Client: A phenylalanine sits amid basic and hydrophobic side chains at this site on my target, small ribosomal subunit protein bS18 from Mycoplasmatota.

The target sequence is: MAYIKRKKVFAGRRKVCIFCEENQHYVDYKNTELLNKFISATGQIKAKSLTGTCAKHQRKVANAIKRARFMALIPYTIVRARLMSK

My starting minibinder is: SEAERAARFARHFKRFLRGGIDAAERYGASQRDVRRIRREVRAITPENLEEGMIATIEHILMAIPDDVSDEDHDAFMREFAAAFRRMMAAIAAQ

A model of the two together, with the target as the first chain:
Amino acid sequence: MAYIKRKKVFAGRRKVCIFCEENQHYVDYKNTELLNKFISATGQIKAKSLTGTCAKHQRKVANAIKRARFMALIPYTIVRARLMSK
Amino acid sequence: SEAERAARFARHFKRFLRGGIDAAERYGASQRDVRRIRREVRAITPENLEEGMIATIEHILMAIPDDVSDEDHDAFMREFAAAFRRMMAAIAAQ
């Protein structure tokens, strides 16, 4: 019983959502410097347990990353499309 | 001719963009945003295609409400990406 109490107290202190703390409601997908902090070395979106991000902002970060990935492909694919039209 | 290929290229992209606007509307984009983005698509020419297309895609993505469910956001992104791939395939087939 006492062992369980220790885990709850420790876990609660270490998980603060930076977006809530900064009162930042919007996650800009064009802010690649910020978004890169939420992407692992393998390119996966880091779990909220790792970053301390709350569920609401974790959703916004994930959506922003998905939009950013799509946008990063656009200039390259436009060039490819022009070459294929020749 | 090069002019004919450029015009055909632009038509493929504009068709894709119009479909993207329609999708964004279904996923909650406001009528003000939809009208604005439709005007942007009409202004695209072969001469400004790359700049116009990139800006319009950004505006379509930004028009999706920030509070949509994860499932709806993913569904929109899949639909939009699939439409983009279909456009690319159509261009390659000419």
């Amino acid at each position: 019983m006492a062992y369980i109490k220790r885990k709850k107290v420790f876990a609660g202190r270490r998980k603060v959502c930076i977006f809530c703390e900064e009162n930042q409601h919007y996650v800009d997908y064009k802010n690649t410097e910020l978004l890169n902090k939420f992407i692992s070395a393998t390119g996966q979106i880091k779990a909220k347990s790792l970053t301390g991000t709350c569920a609401k902002h974790q959703r916004k970060v994930a959506n922003a990353i998905k939009r950013a990935r799509f946008m990063a492909l656009i200039p390259y694919t436009i060039v490819r499309a022009r070459l294929m039209s020749k | 001719s090069e002019a004919e290929r450029a015009a055909r290229f632009a038509r493929h992209f504009k068709r894709f963009l119009r479909g993207g606007i329609d999708a964004a509307e279904r996923y909650g984009a406001s009528q003000r945003d939809v009208r604005r983005i439709r005007r942007e698509v009409r202004a695209i020419t072969p001469e400004n295609l790359e700049e116009g297309m990139i800006a319009t895609i950004e505006h379509i993505l930004m028009a999706i409400p920030d509070d949509v469910s994860d499932e709806d956001h993913d569904a929109f992104m899949r639909e939009f990406a699939a439409a983009f791939r279909r456009m690319m395939a159509a261009i390659a087939a000419q």

Consultant: Every structure and outcome here is computed, with no binding measurements behind it. Each mutant is compared with the baseline, the best design so far.

Client: Does L49I give the target a stronger partner than the starting design?

Consultant: No, a comparable one is predicted. Leucine and isoleucine at this spot in binder helix 3 both merely graze target Arg82, so there seems little to change. Leu49 stays.

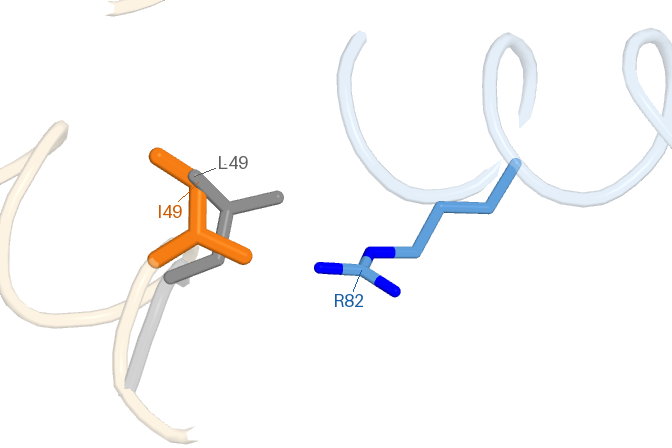
L49I beside target Arg82, with the old side chain gray, the new one orange and target residues blue. These views use one predicted model apiece and draw its polar contacts as dashes; some don't hold up in repeat predictions, and the text doesn't count them.

Client: Would E58A hurt how the binder sticks?

Consultant: No, no real effect is expected. In helix 3, binder Glu58 rests against target Met71, while alanine touches target Tyr29 instead. The glutamate apparently adds little, and the baseline stands.

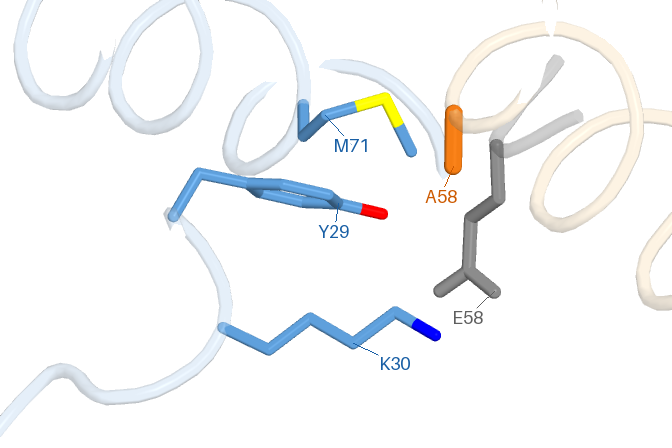
E58A with target Tyr29, Lys30 and Met71.

Client: Quick check on F9I: gain, loss, or wash?

Consultant: A predicted wash. Isoleucine keeps this helix 1 position against target Ala81 and Arg82 and also reaches Ser85, suggesting the ring is dispensable. The binder retains Phe9.

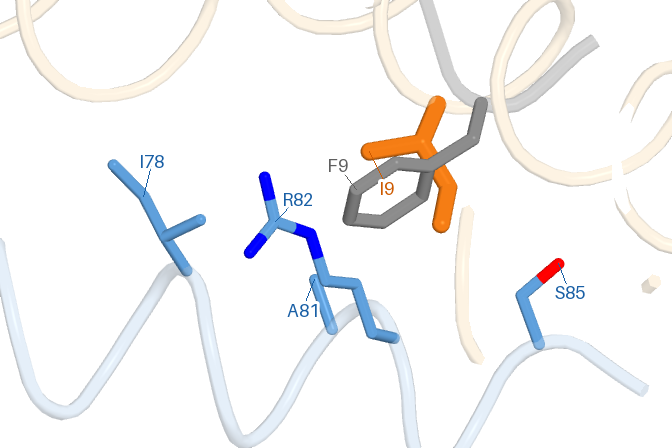
F9I with target Ile78, Ala81, Arg82 and Ser85.

Client: Does P65A make a stronger partner?

Consultant: No, an equivalent one in the model. The binder's loop proline just brushes target Arg67. Alanine makes no lasting contact, and a new hydrogen bond from the backbone of binder Ile64 to that arginine brings no net benefit. Proline stays.

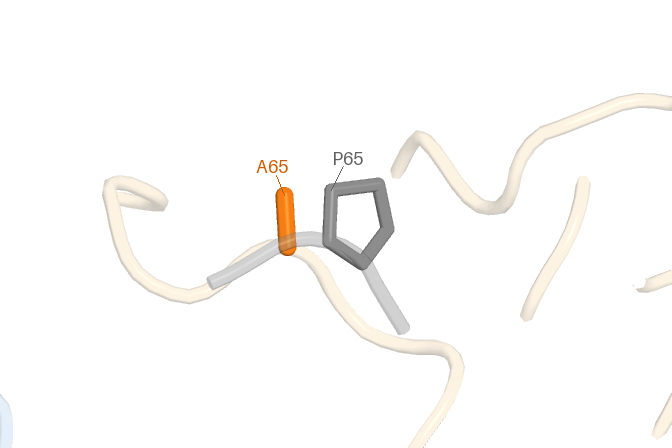
P65A, with no target residue near enough to draw.

Client: Would H73L hurt binding?

Consultant: No, the prediction hardly moves. Binder His73, in helix 4, hydrogen-bonds to target Asn63 and Arg67. Leucine gives up those bonds but still lies against target Asn63 and Lys66, so packing may suffice here. The mutation is not kept.

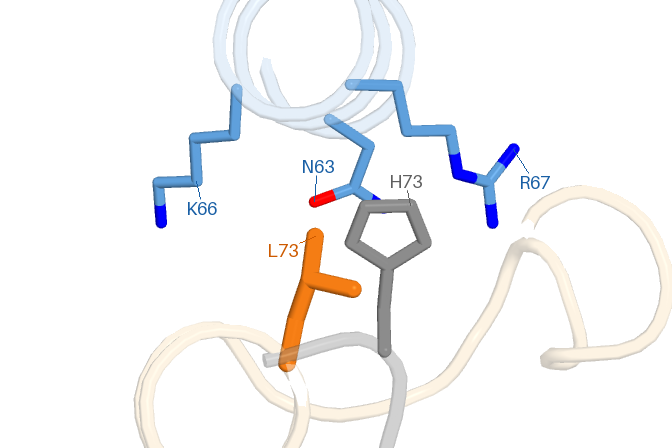
H73L with target Asn63, Lys66 and Arg67.

Client: Is E58D a gain, a loss, or a wash?

Consultant: A large predicted gain. Where glutamate leans on target Met71, aspartate hydrogen-bonds to target Tyr29 and forms a salt bridge with Lys30 beside it. The charge is unchanged, so the shorter side chain probably places the carboxylate better. This mutant becomes the baseline.

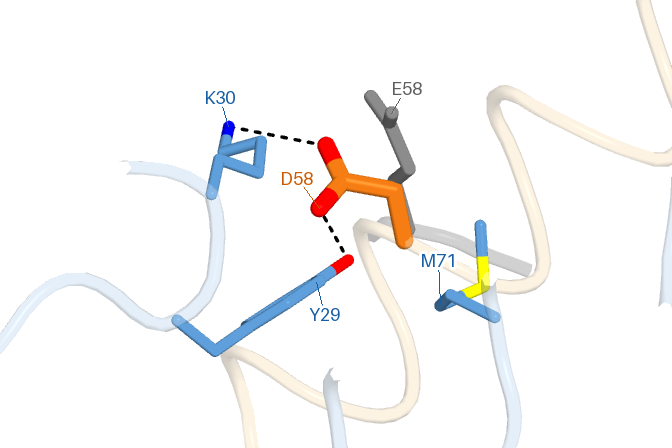
E58D with target Tyr29, Lys30 and Met71.

Client: Could you check whether M53V gives a stronger partner than that baseline?

Consultant: Yes, a stronger one is predicted. Both side chains touch target Ile78 from helix 3, so the contacts don't explain it. Compact valine may lose less freedom of movement on binding. It is carried forward with E58D.

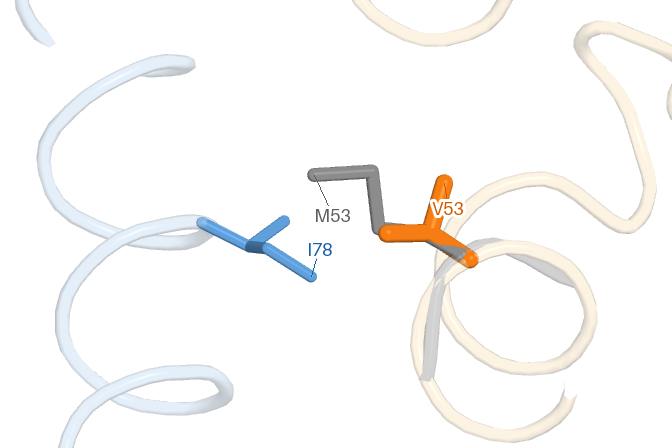
M53V with target Ile78.

Client: Would D58R hurt the binder's hold?

Consultant: Yes, it's predicted to hurt. Binder Arg58 still hydrogen-bonds to target Tyr29, through backbone, but the salt bridge gives way to a positive charge near target Lys30. Repulsion is a likely contributor. Aspartate stays.

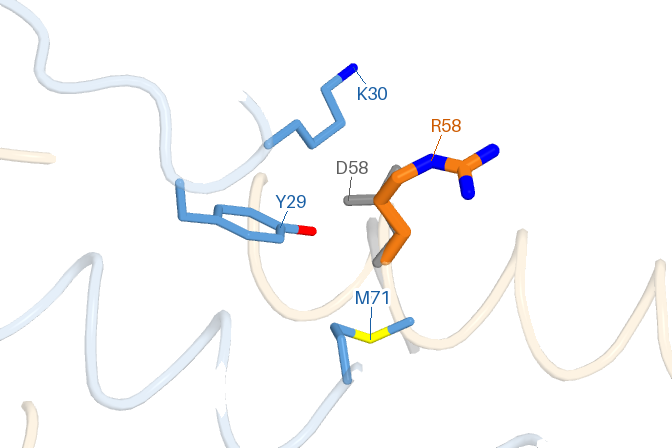
D58R with target Tyr29, Lys30 and Met71.

Client: And L61E: gain, loss, or wash?

Consultant: A large computed loss. Binder Leu61, in helix 3, nestles against target Tyr29, Arg67 and Met71. The mutant cannot be placed reliably on the target, so its contacts are unknown, but burying a charge there is plausibly costly. Leucine stays.

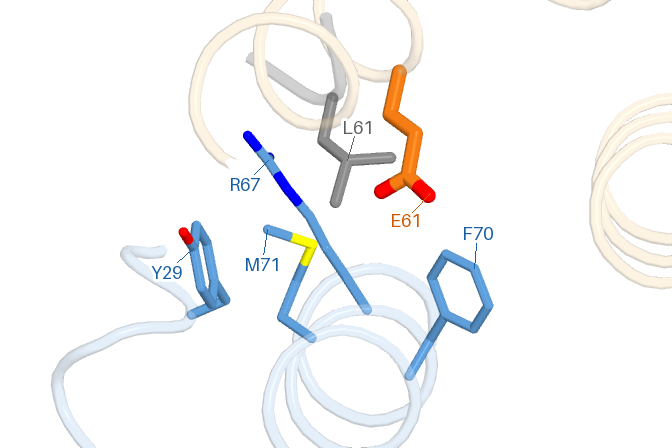
L61E with target Tyr29, Arg67, Phe70 and Met71.

Client: Does the target get a stronger partner with Q94N?

Consultant: No, an equivalent one is expected. Neither amide holds a steady contact with the target from the binder's C-terminus, and the baseline is unchanged.

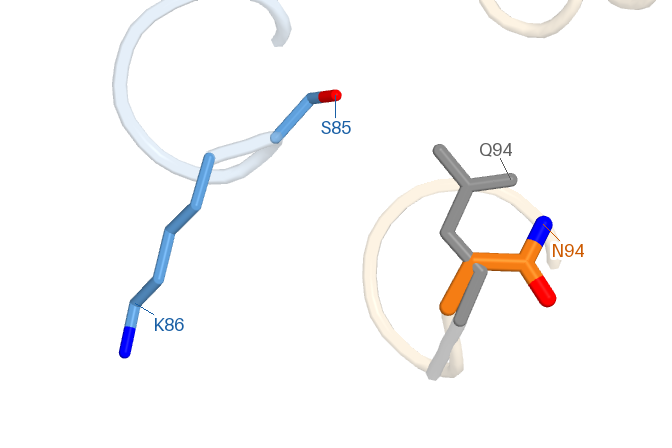
Q94N with target Ser85 and Lys86.

Client: Would D66E weaken binding?

Consultant: No, the model shows no real effect. Binder Asp66, in a loop, touches target Tyr26 and Lys60, while glutamate keeps only the tyrosine. The loop seems to tolerate either acid, and aspartate remains.

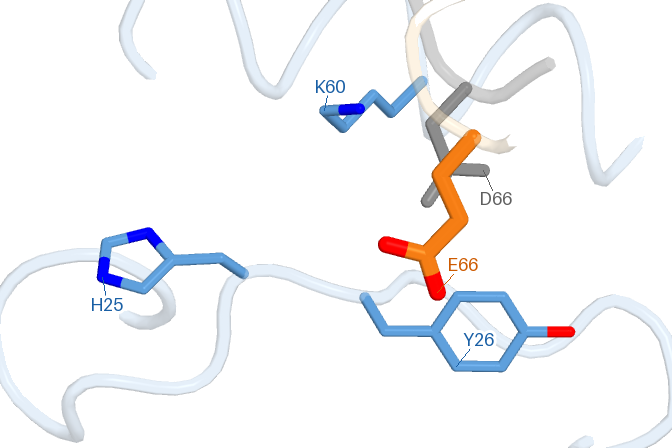
D66E with target His25, Tyr26 and Lys60.

Client: Sanity check on R5Q: gain, loss, or wash?

Consultant: A wash, as modelled. Neither arginine nor glutamine steadily engages the target from this helix 1 position, which probably makes the charge unimportant. The binder keeps Arg5.

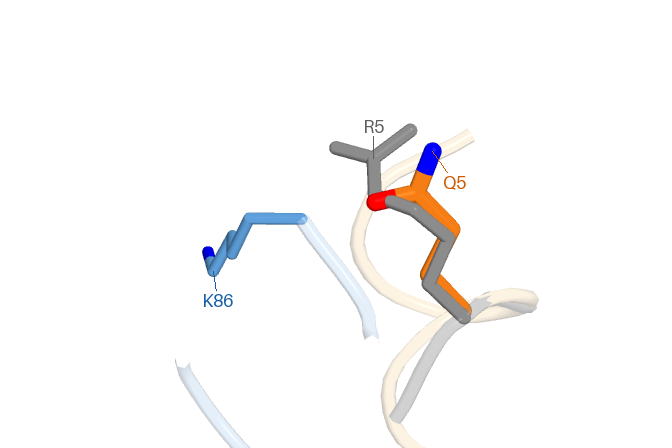
R5Q with target Lys86.

Client: Does F84N make a stronger partner than the baseline?

Consultant: Yes, a far stronger one is predicted. Binder Phe84, in helix 4, lies against target Phe70, Ile74 and Thr77, whereas asparagine only skims Thr77. Meanwhile binder Phe16 gains contact with target Phe70, binder Met88 reaches target Arg80, and binder Val53 leaves target Ile78. Removing the bulky ring may let the helices settle differently, though that is an inference. F84N joins the baseline.

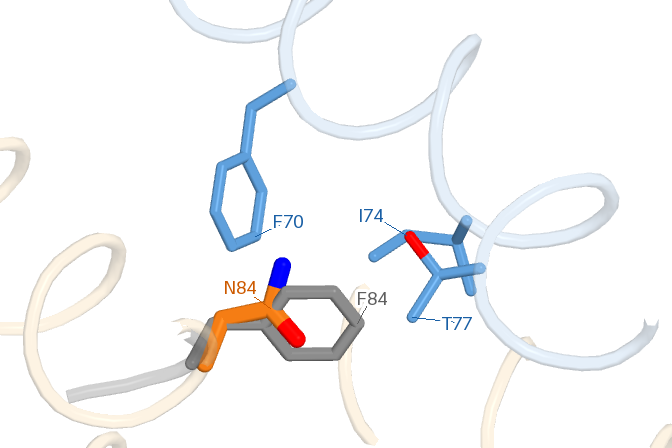
F84N with target Phe70, Ile74 and Thr77.

Client: Would F80Y hurt how it sticks?

Consultant: Yes, it's predicted to hurt badly. Either ring meets target Phe70 from helix 4, but with tyrosine, binder Phe16 loses that same partner. Binder Asp58 and Met62 also stop packing against target Lys30 and Tyr26, respectively. The added hydroxyl may shift the fit, and new contacts with target Ile78 and Arg67 don't compensate. Phenylalanine stays.

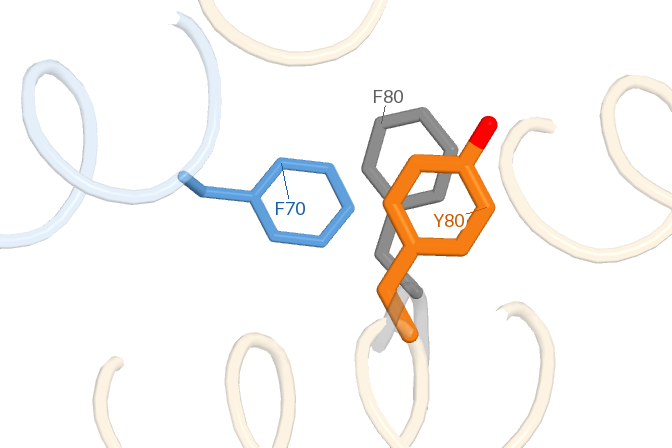
F80Y with target Phe70.

Client: What about F16W: gain, loss, or wash?

Consultant: A large predicted loss. Tryptophan still reaches target Phe70 from helix 1, and binder Val53 regains target Ile78, so the contacts leave this unexplained. The bigger ring may simply fit poorly. The baseline holds.

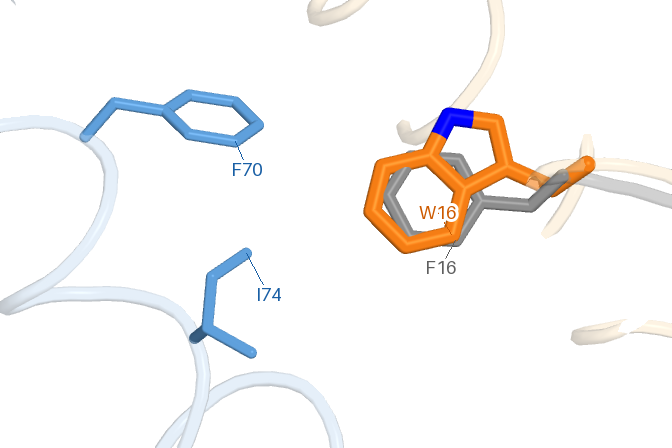
F16W with target Phe70 and Ile74.

Client: Does L61K give the target a stronger partner?

Consultant: No, a far weaker one is predicted. In this baseline, binder Leu61 sits against target Tyr29 and Arg67, and lysine yields no trustworthy bound arrangement. Since both charges fare badly, the position probably needs a nonpolar side chain. Leucine is retained.

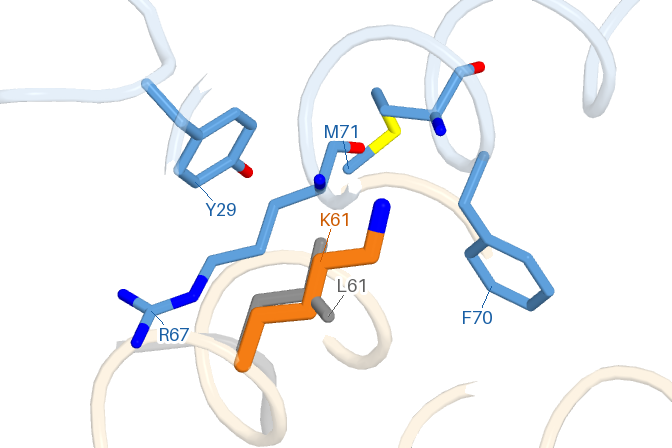
L61K laid onto the earlier design's pose, with target Tyr29, Arg67, Phe70 and Met71.

Client: Which design comes out best overall?

Consultant: The one carrying M53V, E58D and F84N. It is predicted to be far better than the start, with a confidently modelled interface.

Its sequence is: SEAERAARFARHFKRFLRGGIDAAERYGASQRDVRRIRREVRAITPENLEEGVIATIDHILMAIPDDVSDEDHDAFMREFAAANRRMMAAIAAQ

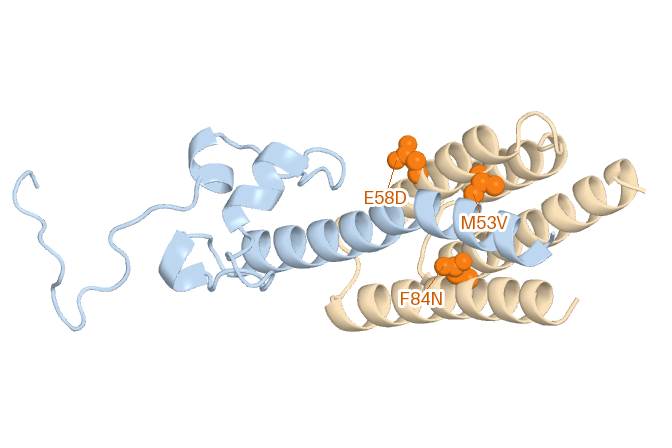
The final complex, with the target pale blue, the binder pale orange and side chains that differ from the start as orange spheres.

Client: So what does this target want from a binder?

Consultant: The predictions favor hydrophobic side chains around target Phe70, supplied by binder Phe16, Ile57, Met77 and Phe80, with binder Leu61 against target Tyr29 and Arg67. They favor a short acid at binder position 58 to meet target Tyr29 and Lys30. Smaller can be better elsewhere in the binder too: valine over methionine at 53, and asparagine over phenylalanine at 84.

Binder Asp66, Asp70 and Asp74 pair with target Lys60, Arg59 and Lys66 in the final model, though no mutant tests removing those charges. Binder positions 5, 9, 49, 65, 66, 73 and 94 tolerate the substitutions tried. The predictions argue against giving the binder a positive charge at 58, either charge at 61, a hydroxyl on the ring at 80, or a larger ring at 16.